Fitting a helical minibinder to osmotically inducible protein C

This site on osmotically inducible protein C poses a problem of mixed chemistry. A helical stretch presents small and hydrophobic residues right beside asparagines, a glutamine and a glutamate. A binder has to cover the greasy parts while leaving the polar groups with hydrogen-bond partners or access to water.

The target sequence: MATVNGIDVNNLNGMIEAVKQNPTLAQATFHSHTAWKRGFQSEAAIGDYVQAGATVPRGRSFRLTGDHPEGLLGQNTAPAAVETLIAAAGACIAGGWATFGAAMGIPVEALEIDLEGDVDLQGFMGLGKNVRPGLQRIRGTIYVKSPASDEQLQSLKDTAEKRSPVVDSLRVPVQTVWKRKS

The starting design, a 94-residue minibinder: SKESFREFIRRNVPPEEAEALQRFLDSVLAQSPRLAEAYEKAEAAEGAEVKDAVAAFLLYYSQAMQRQADSMSEEESRLNGRMNEMIKLYMKAQ

The predicted pose of the binder on its target:
Amino acid sequence: MATVNGIDVNNLNGMIEAVKQNPTLAQATFHSHTAWKRGFQSEAAIGDYVQAGATVPRGRSFRLTGDHPEGLLGQNTAPAAVETLIAAAGACIAGGWATFGAAMGIPVEALEIDLEGDVDLQGFMGLGKNVRPGLQRIRGTIYVKSPASDEQLQSLKDTAEKRSPVVDSLRVPVQTVWKRKS
Amino acid sequence: SKESFREFIRRNVPPEEAEALQRFLDSVLAQSPRLAEAYEKAEAAEGAEVKDAVAAFLLYYSQAMQRQADSMSEEESRLNGRMNEMIKLYMKAQ
């Protein structure tokens, strides 16, 4: 019974105990390099990250692309950035269900998450009076198959959402500087 | 002067289990240069640095085992559980 929800409980507990002893092991920095291509099209590369003050080589690079649907002046070659944001929230919540479920001994046999985000595009366009450009809310439904009680599943849901780095990051400011390219 | 992790295993489990754990450790270290490096650093550490060095070894060990989780036999999974516990106990004993 070492594996719950695809997570080895011994490995999970080992990582937790290591960080309890040495909290600097939990310090991590993730990177993304995004290149604009044309119009609404972009390509992001994600590779190595930093943990505990050292670069962790992954041996591979991941690519994410962005675009818009034609109705929003894109070429429909990739999701809109706001759709990728919602998908990242879904992925992070799903990982929380698996991981906290493993820590709590709550098996998850199937999990699907539908999320919706509402936006008024006037904000992006600079139109309207006092229209925020961002998502007004993100809401949805989690469909779960589990032998656990409703009370256990509610507790797991609350934990997974409360402890989600992605969900919590939705209120973090983005700060940049610009430099001229040669 | 510090008790090595392998000595700690021999002191804390029956001899046959200790031999199985040591062979398992050898196999895991052979597969992961980063883990082997963390292990050597933990063995070389002294004084106040030992607990933190063993903590780093425990983290890298747990990560290495997670990469293999889907391919481990029942016996390997059992040995992983015992090994994880031994590293944790060794860390706390420092």
């Amino acid at each position: 019974m070492a594996t719950v929800n695809g997570i080895d409980v011994n490995n999970l507990n080992g990582m937790i105990e290591a960080v309890k002893q040495n909290p600097t092991l939990a310090q991590a920095t993730f990177h993304s390099h995004t290149a604009w291509k044309r119009g609404f099209q972009s390509e992001a590369a994600i590779g190595d990250y930093v943990q505990a003050g050292a670069t962790v080589p992954r041996g591979r690079s991941f690519r994410l692309t962005g675009d818009h649907p034609e109705g929003l002046l894109g070429q429909n070659t990739a999701p809109a950035a706001v759709e990728t944001l919602i998908a990242a929230a879904g992925a992070c919540i799903a990982g929380g269900w698996a991981t906290f479920g493993a820590a709590m001994g709550i098996p998850v046999e199937a999990l699907e998450i539908d999320l919706e985000g509402d936006v008024d595009l006037q904000g992006f366009m600079g139109l309207g009076k006092n229209v925020r450009p961002g998502l007004q809310r993100i809401r949805g439904t989690i469909y779960v198959k589990s032998p656990a009680s409703d009370e256990q599943l509610q507790s797991l849901k609350d934990t997974a959402e409360k402890r989600s780095p992605v969900v919590d990051s939705l209120r973090v400011p983005v700060q940049t500087v610009w430099k001229r390219k040669s | 002067s510090k008790e090595s992790f392998r000595e700690f295993i021999r002191r804390n489990v029956p001899p046959e289990e200790a031999e199985a754990l040591q062979r398992f450790l050898d196999s895991v270290l052979a597969q992961s240069p980063r883990l082997a490096e963390a292990y050597e650093k933990a063995e070389a550490a002294e004084g106040a640095e030992v607990k933190d060095a063993v903590a780093a070894f425990l983290l890298y060990y747990s990560q290495a085992m997670q990469r293999q989780a889907d391919s481990m036999s029942e016996e390997e999974s059992r040995l992983n559980g015992r090994m994880n516990e031994m590293i944790k106990l060794y860390m706390k004993a420092q």

All structures and outcomes here are predicted by computation, and none has been checked by experiment.

At the start, the binder's fourth helix lies along the target's helical face, with Ala55, Leu58 and Leu59 covering target Gly14, Met15, Ala18 and Leu25. Binder Asp52 hydrogen-bonds to target Gln21, and Gln66 to target Asn11. The fifth helix adds contacts with target Asn10, Asn11, Glu17 and Gln21. Each variant is made from the incumbent, the best design so far, and compared with it.

1. Ala42Met leaves the modelled interface essentially unchanged. This position in the binder's third helix has no steady contact with the target as either residue. Elsewhere, binder Ser62 picks up target Met15 and binder Lys92 loses its salt bridge to target Glu17, with no net effect. The edit is not kept.

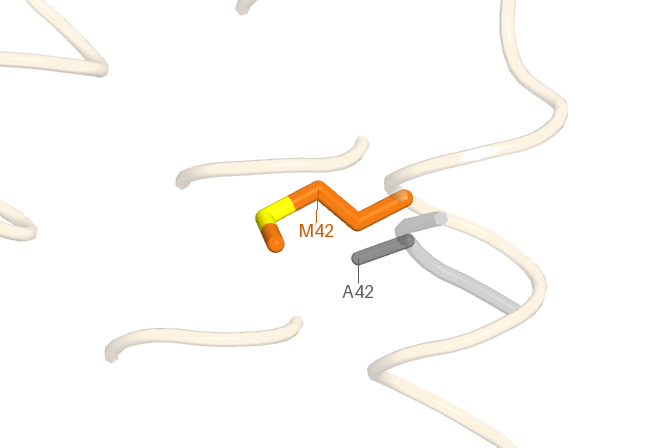
Ala42Met, with no target residue near enough to draw; close-ups show the old side chain in gray, the new one in orange and target residues in blue. The close-ups each come from a single predicted structure, whose polar contacts are dashed; the text follows the consensus of the predictions, so the two can differ.

2. With Leu59Phe, the modelled interface improves. The leucine, in the fourth helix, rests on target Met15 and Leu25. Phenylalanine keeps both and also reaches Ala18, Val19 and Gln51, while binder Ser62 settles against Met15. The broad aromatic ring probably fills this largely hydrophobic patch more completely. The variant becomes the incumbent.

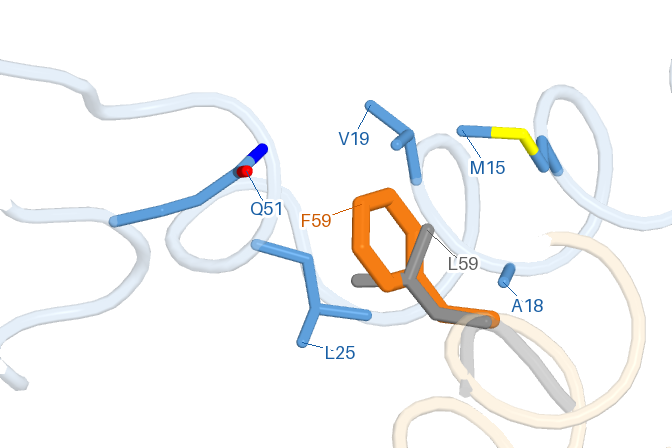
Leu59Phe with target Met15, Ala18, Val19, Leu25 and Gln51.

3. Lys51Arg makes no appreciable difference. Both long, positive side chains lie against target Gln21 from the fourth helix, and arginine's guanidinium group finds no new partner. Binder Ser62 gains contact with target Gly14, and binder Arg34 loses target Val56. Lysine stays.

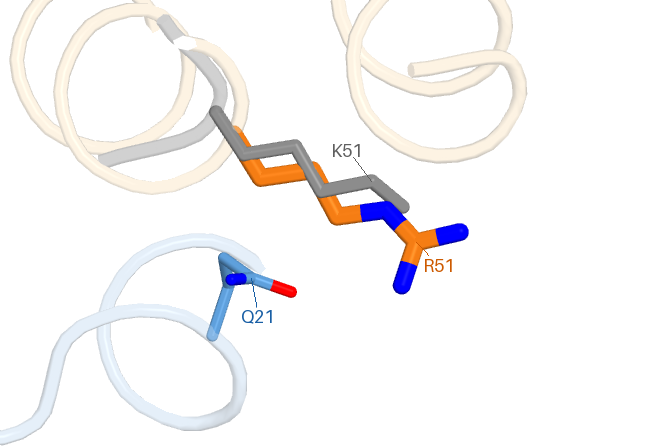
Lys51Arg beside target Gln21.

4. The modelled interface deteriorates sharply with Ser62His. Serine sits in the fourth helix against target Asn11 and Met15. Histidine hydrogen-bonds to Asn11 and touches Gly14, but gives up Met15. Its neighbours suffer too: binder Leu58 leaves Gly14, and binder Gln66 loses the hydrogen bonds it makes in the incumbent to the backbone of target Gly6 and Asp8. The ring is probably too bulky for such a close approach, and the edit is dropped.

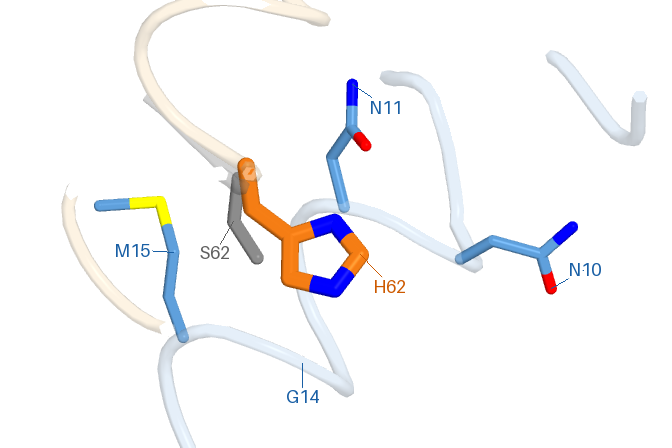
Ser62His with target Asn10, Asn11, Gly14 and Met15.

5. Asn84His improves the modelled interface. From the fifth helix, asparagine lies against target Asn10 and hydrogen-bonds to its backbone. Histidine does the same and extends to Asn11, which suggests that a larger polar side chain covers this asparagine pair better. The gain comes despite the loss of the salt bridge between binder Lys92 and target Glu17. His84 joins Phe59 in the incumbent.

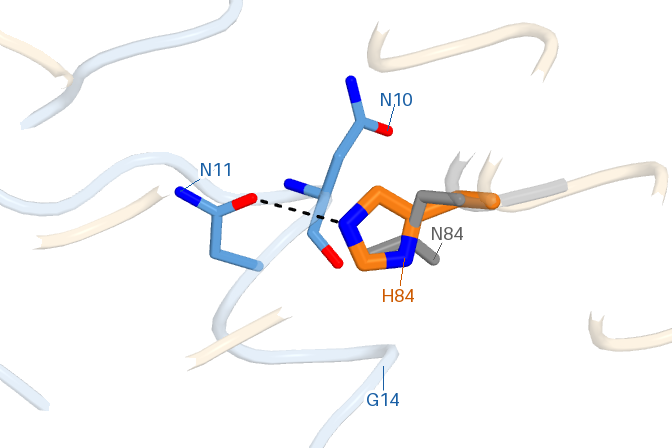
Asn84His with target Asn10, Asn11 and Gly14.

6. Ser62Leu brings a large deterioration. Leucine keeps serine's contacts with target Asn11 and Met15, and adds Gly14 and a backbone hydrogen bond to Asn11. However, binder Leu58 loses Gly14, Phe59 loses Met15, and Gln66 loses its bond to the target's Gly6 backbone. A polar ring and a hydrophobic branch have now had similar effects here, pointing to size as the likely problem. Serine is retained.

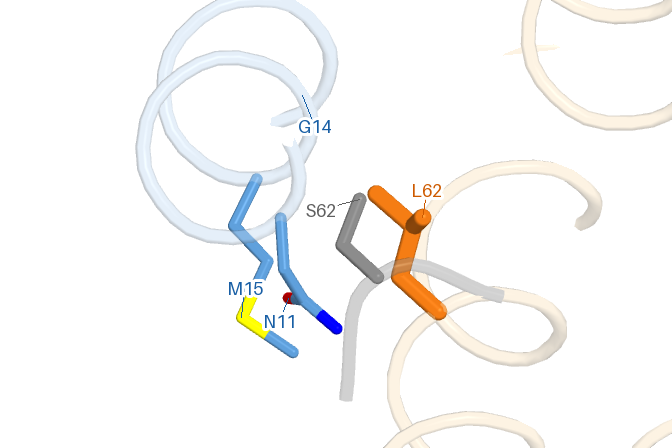
Ser62Leu with target Asn11, Gly14 and Met15.

7. After Leu58Met, the modelled interface holds steady. Methionine covers the same target residues from the fourth helix as leucine does: Gly14, Glu17 and Ala18. Binder Ser62 gains a hydrogen bond to the backbone of target Asn11, without overall benefit. Either hydrophobic side chain seems adequate for this shallow surface, and Leu58 remains.

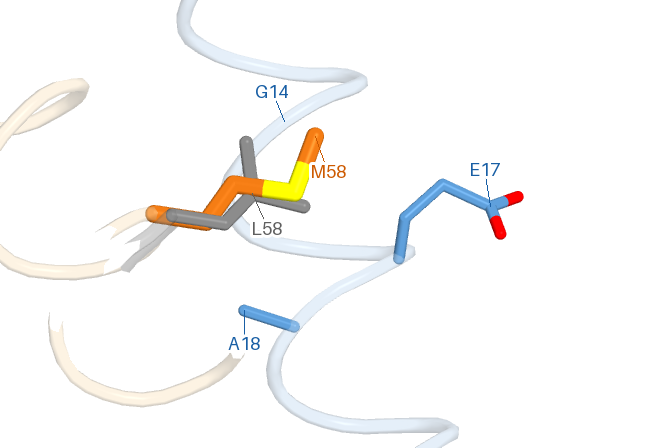
Leu58Met over target Gly14, Glu17 and Ala18.

8. Phe59Arg makes the modelled interface deteriorate severely. Phenylalanine spans target Met15, Ala18, Val19, Leu25 and Gln51, whereas the arginine variant cannot be placed on the target with confidence, so there are no reliable new contacts to examine. Burying a charge on that mostly nonpolar patch would plausibly be costly. The incumbent stands.

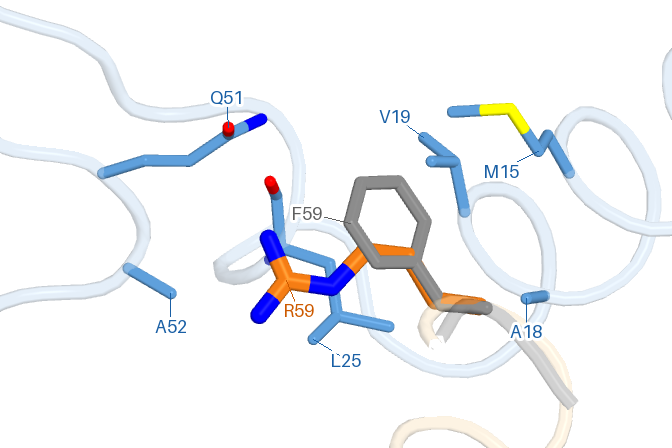
Phe59Arg, laid onto the earlier design's pose, with target Met15, Ala18, Val19, Leu25, Gln51 and Ala52.

9. Ala69Pro comes out level with the incumbent. Alanine, further along the fourth helix, only grazes target Asp8 and Asn11, and proline makes no steady contact. Binder Gln66 loses its bonds to the backbone of target Gly6 and Asp8, perhaps because proline disturbs the helix. That loss is tolerated here, so it is unlikely to explain the results at position 62 by itself. Proline is not adopted.

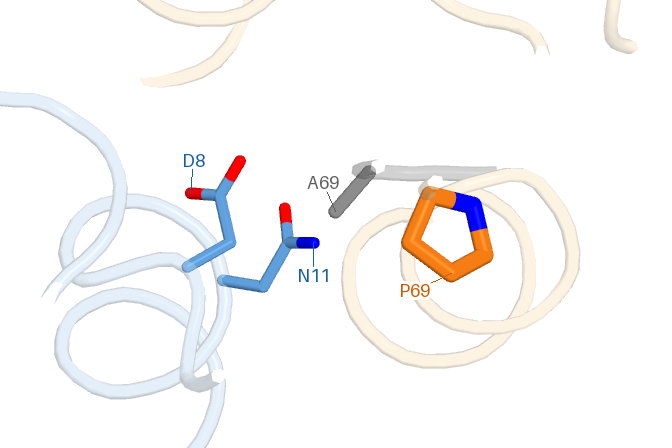
Ala69Pro near target Asp8 and Asn11.

10. With Phe59Asp, the modelled interface deteriorates drastically. The ring's packing around target Met15, Val19 and Leu25 gives way to a complex with no dependable predicted arrangement. Aspartate is short and negative where arginine is long and positive, so the shared outcome suggests a need for hydrophobic bulk, which neither charged residue supplies. Phe59 stays.

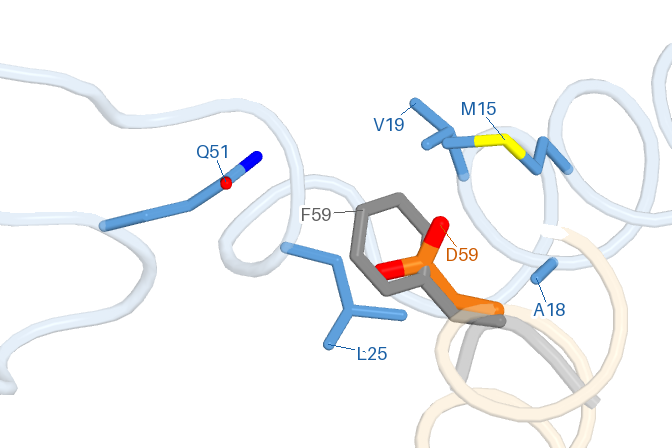
Phe59Asp, laid onto the earlier design's pose, with target Met15, Ala18, Val19, Leu25 and Gln51.

11. Ala69Val yields an improved modelled interface. Where alanine brushes target Asp8 and Asn11, valine brushes Thr3, Gly6 and Asp8, all in a loop. A little more nonpolar surface at the rim may help, but contacts this faint do not really explain the gain. Val69 is carried forward with Phe59 and His84.

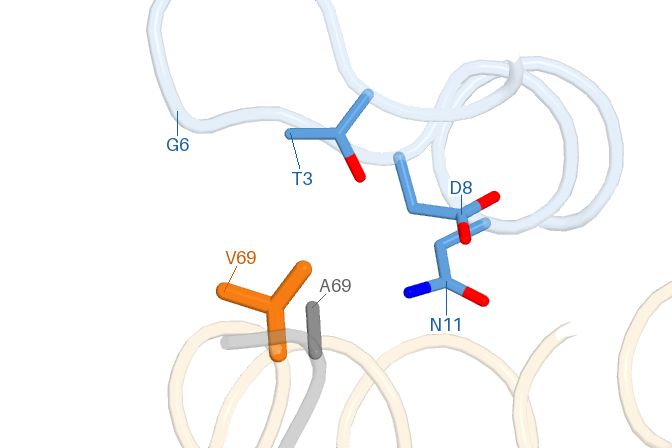
Ala69Val near target Thr3, Gly6, Asp8 and Asn11.

12. Ser62Ala has a neutral effect. Alanine still rests on target Asn11, though it no longer reaches Met15. Serine's hydroxyl therefore appears dispensable, in keeping with the idea that the position chiefly needs to be small. With nothing gained, the incumbent keeps serine.

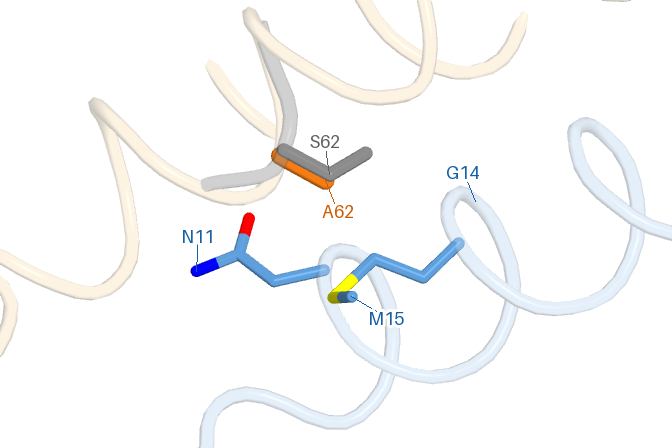
Ser62Ala with target Asn11, Gly14 and Met15.

13. When His84Asn restores the starting residue, the modelled interface deteriorates. In the incumbent, histidine hydrogen-bonds both to the backbone of target Asn10 and to Asn11. Asparagine holds on to Asn10 alone. Binder Ser62 also loses target Met15, and a new contact between binder Met91 and target Glu17 does not compensate. The reversal supports the value of reaching Asn11, and His84 is retained.

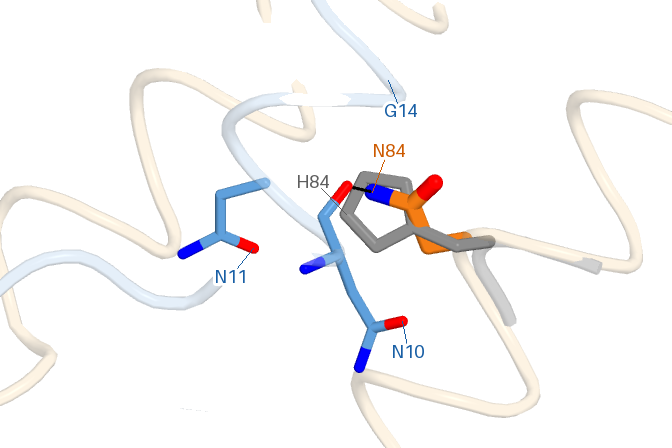
His84Asn with target Asn10, Asn11 and Gly14.

14. Tyr60Leu neither helps nor harms the modelled interface. Although it follows Phe59 in the fourth helix, the tyrosine only skims target Ala52, and leucine has no steady contact at all. This ring seems to contribute little to the interface. The edit is set aside.

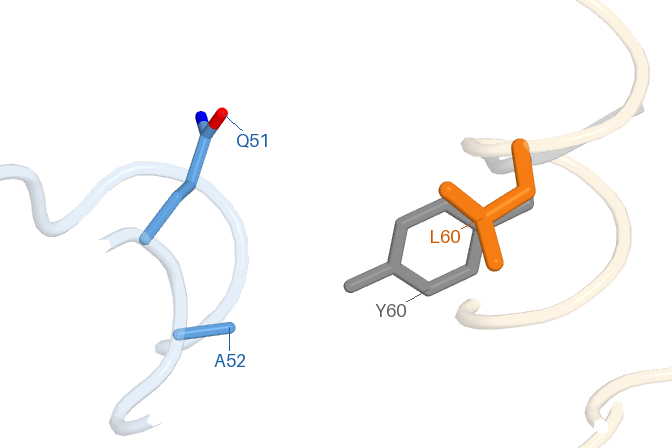
Tyr60Leu near target Gln51 and Ala52.

15. Lys51Arg, now in the presence of His84 and Val69, again leaves the modelled interface much as it was. Arginine simply takes over lysine's contact with target Gln21, a neutral partner that offers neither a salt bridge. The incumbent is unchanged.

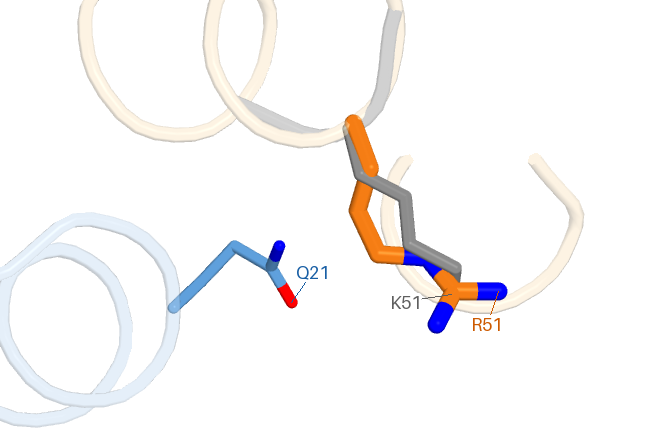
Lys51Arg against target Gln21.

16. Lys88Ser produces no clear change. Lysine lies against target Glu17 from the fifth helix, whereas serine hydrogen-bonds to it, and binder Leu58 and Met91 gain contact with the same glutamate. These contacts may offset the loss of the long, positive side chain. The edit is not taken up.

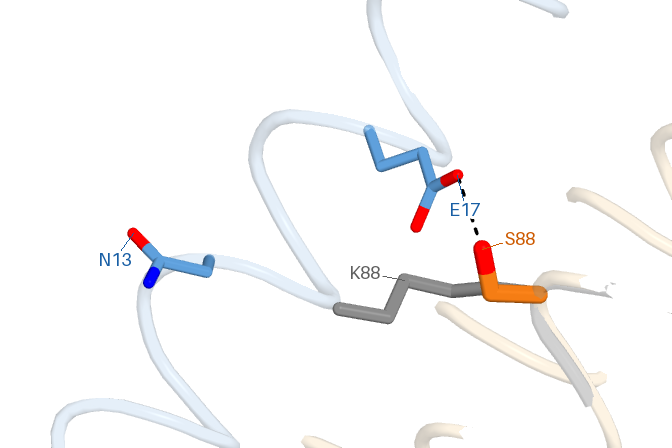
Lys88Ser with target Asn13 and Glu17.

The best design overall is Leu59Phe/Ala69Val/Asn84His. Its modelled interface is greatly improved over the start and is predicted with confidence.

The final sequence: SKESFREFIRRNVPPEEAEALQRFLDSVLAQSPRLAEAYEKAEAAEGAEVKDAVAAFLFYYSQAMQRQVDSMSEEESRLNGRMHEMIKLYMKAQ

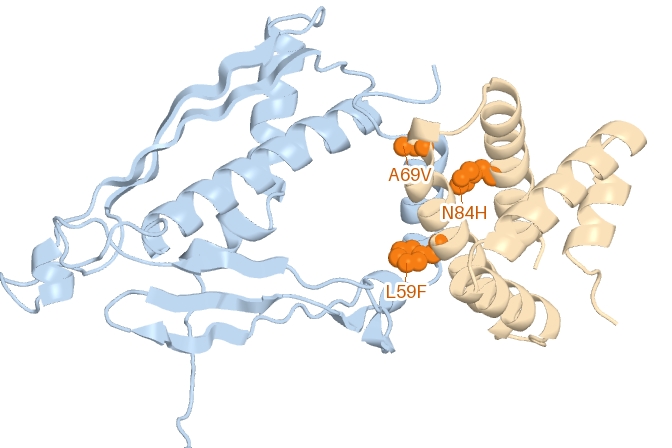
The whole final complex, with the target in pale blue, the binder in pale orange and the side chains that differ from the start as orange spheres.

For this target, the predictions favor a hydrophobic anchor with polar contacts on either side. Binder position 59 is best served, among the residues tried, by phenylalanine on the patch around target Met15, Ala18, Val19 and Leu25, supported by Ala55 and by leucine or methionine at 58. Position 62 should stay as small as serine or alanine. Histidine at 84 is preferred for bridging target Asn10 and Asn11, and valine at 69 is favored for less clear reasons.

Binder Gln66 and Asn80 also hydrogen-bond to target Asn11, and Asp52 to target Gln21 and Asn22, though no variant tests them directly. Positions 42, 51, 60 and 88 tolerate the replacements tried, and the salt bridge from Lys92 appears expendable. Above all, the predictions favor avoiding charge at position 59 and bulk at position 62.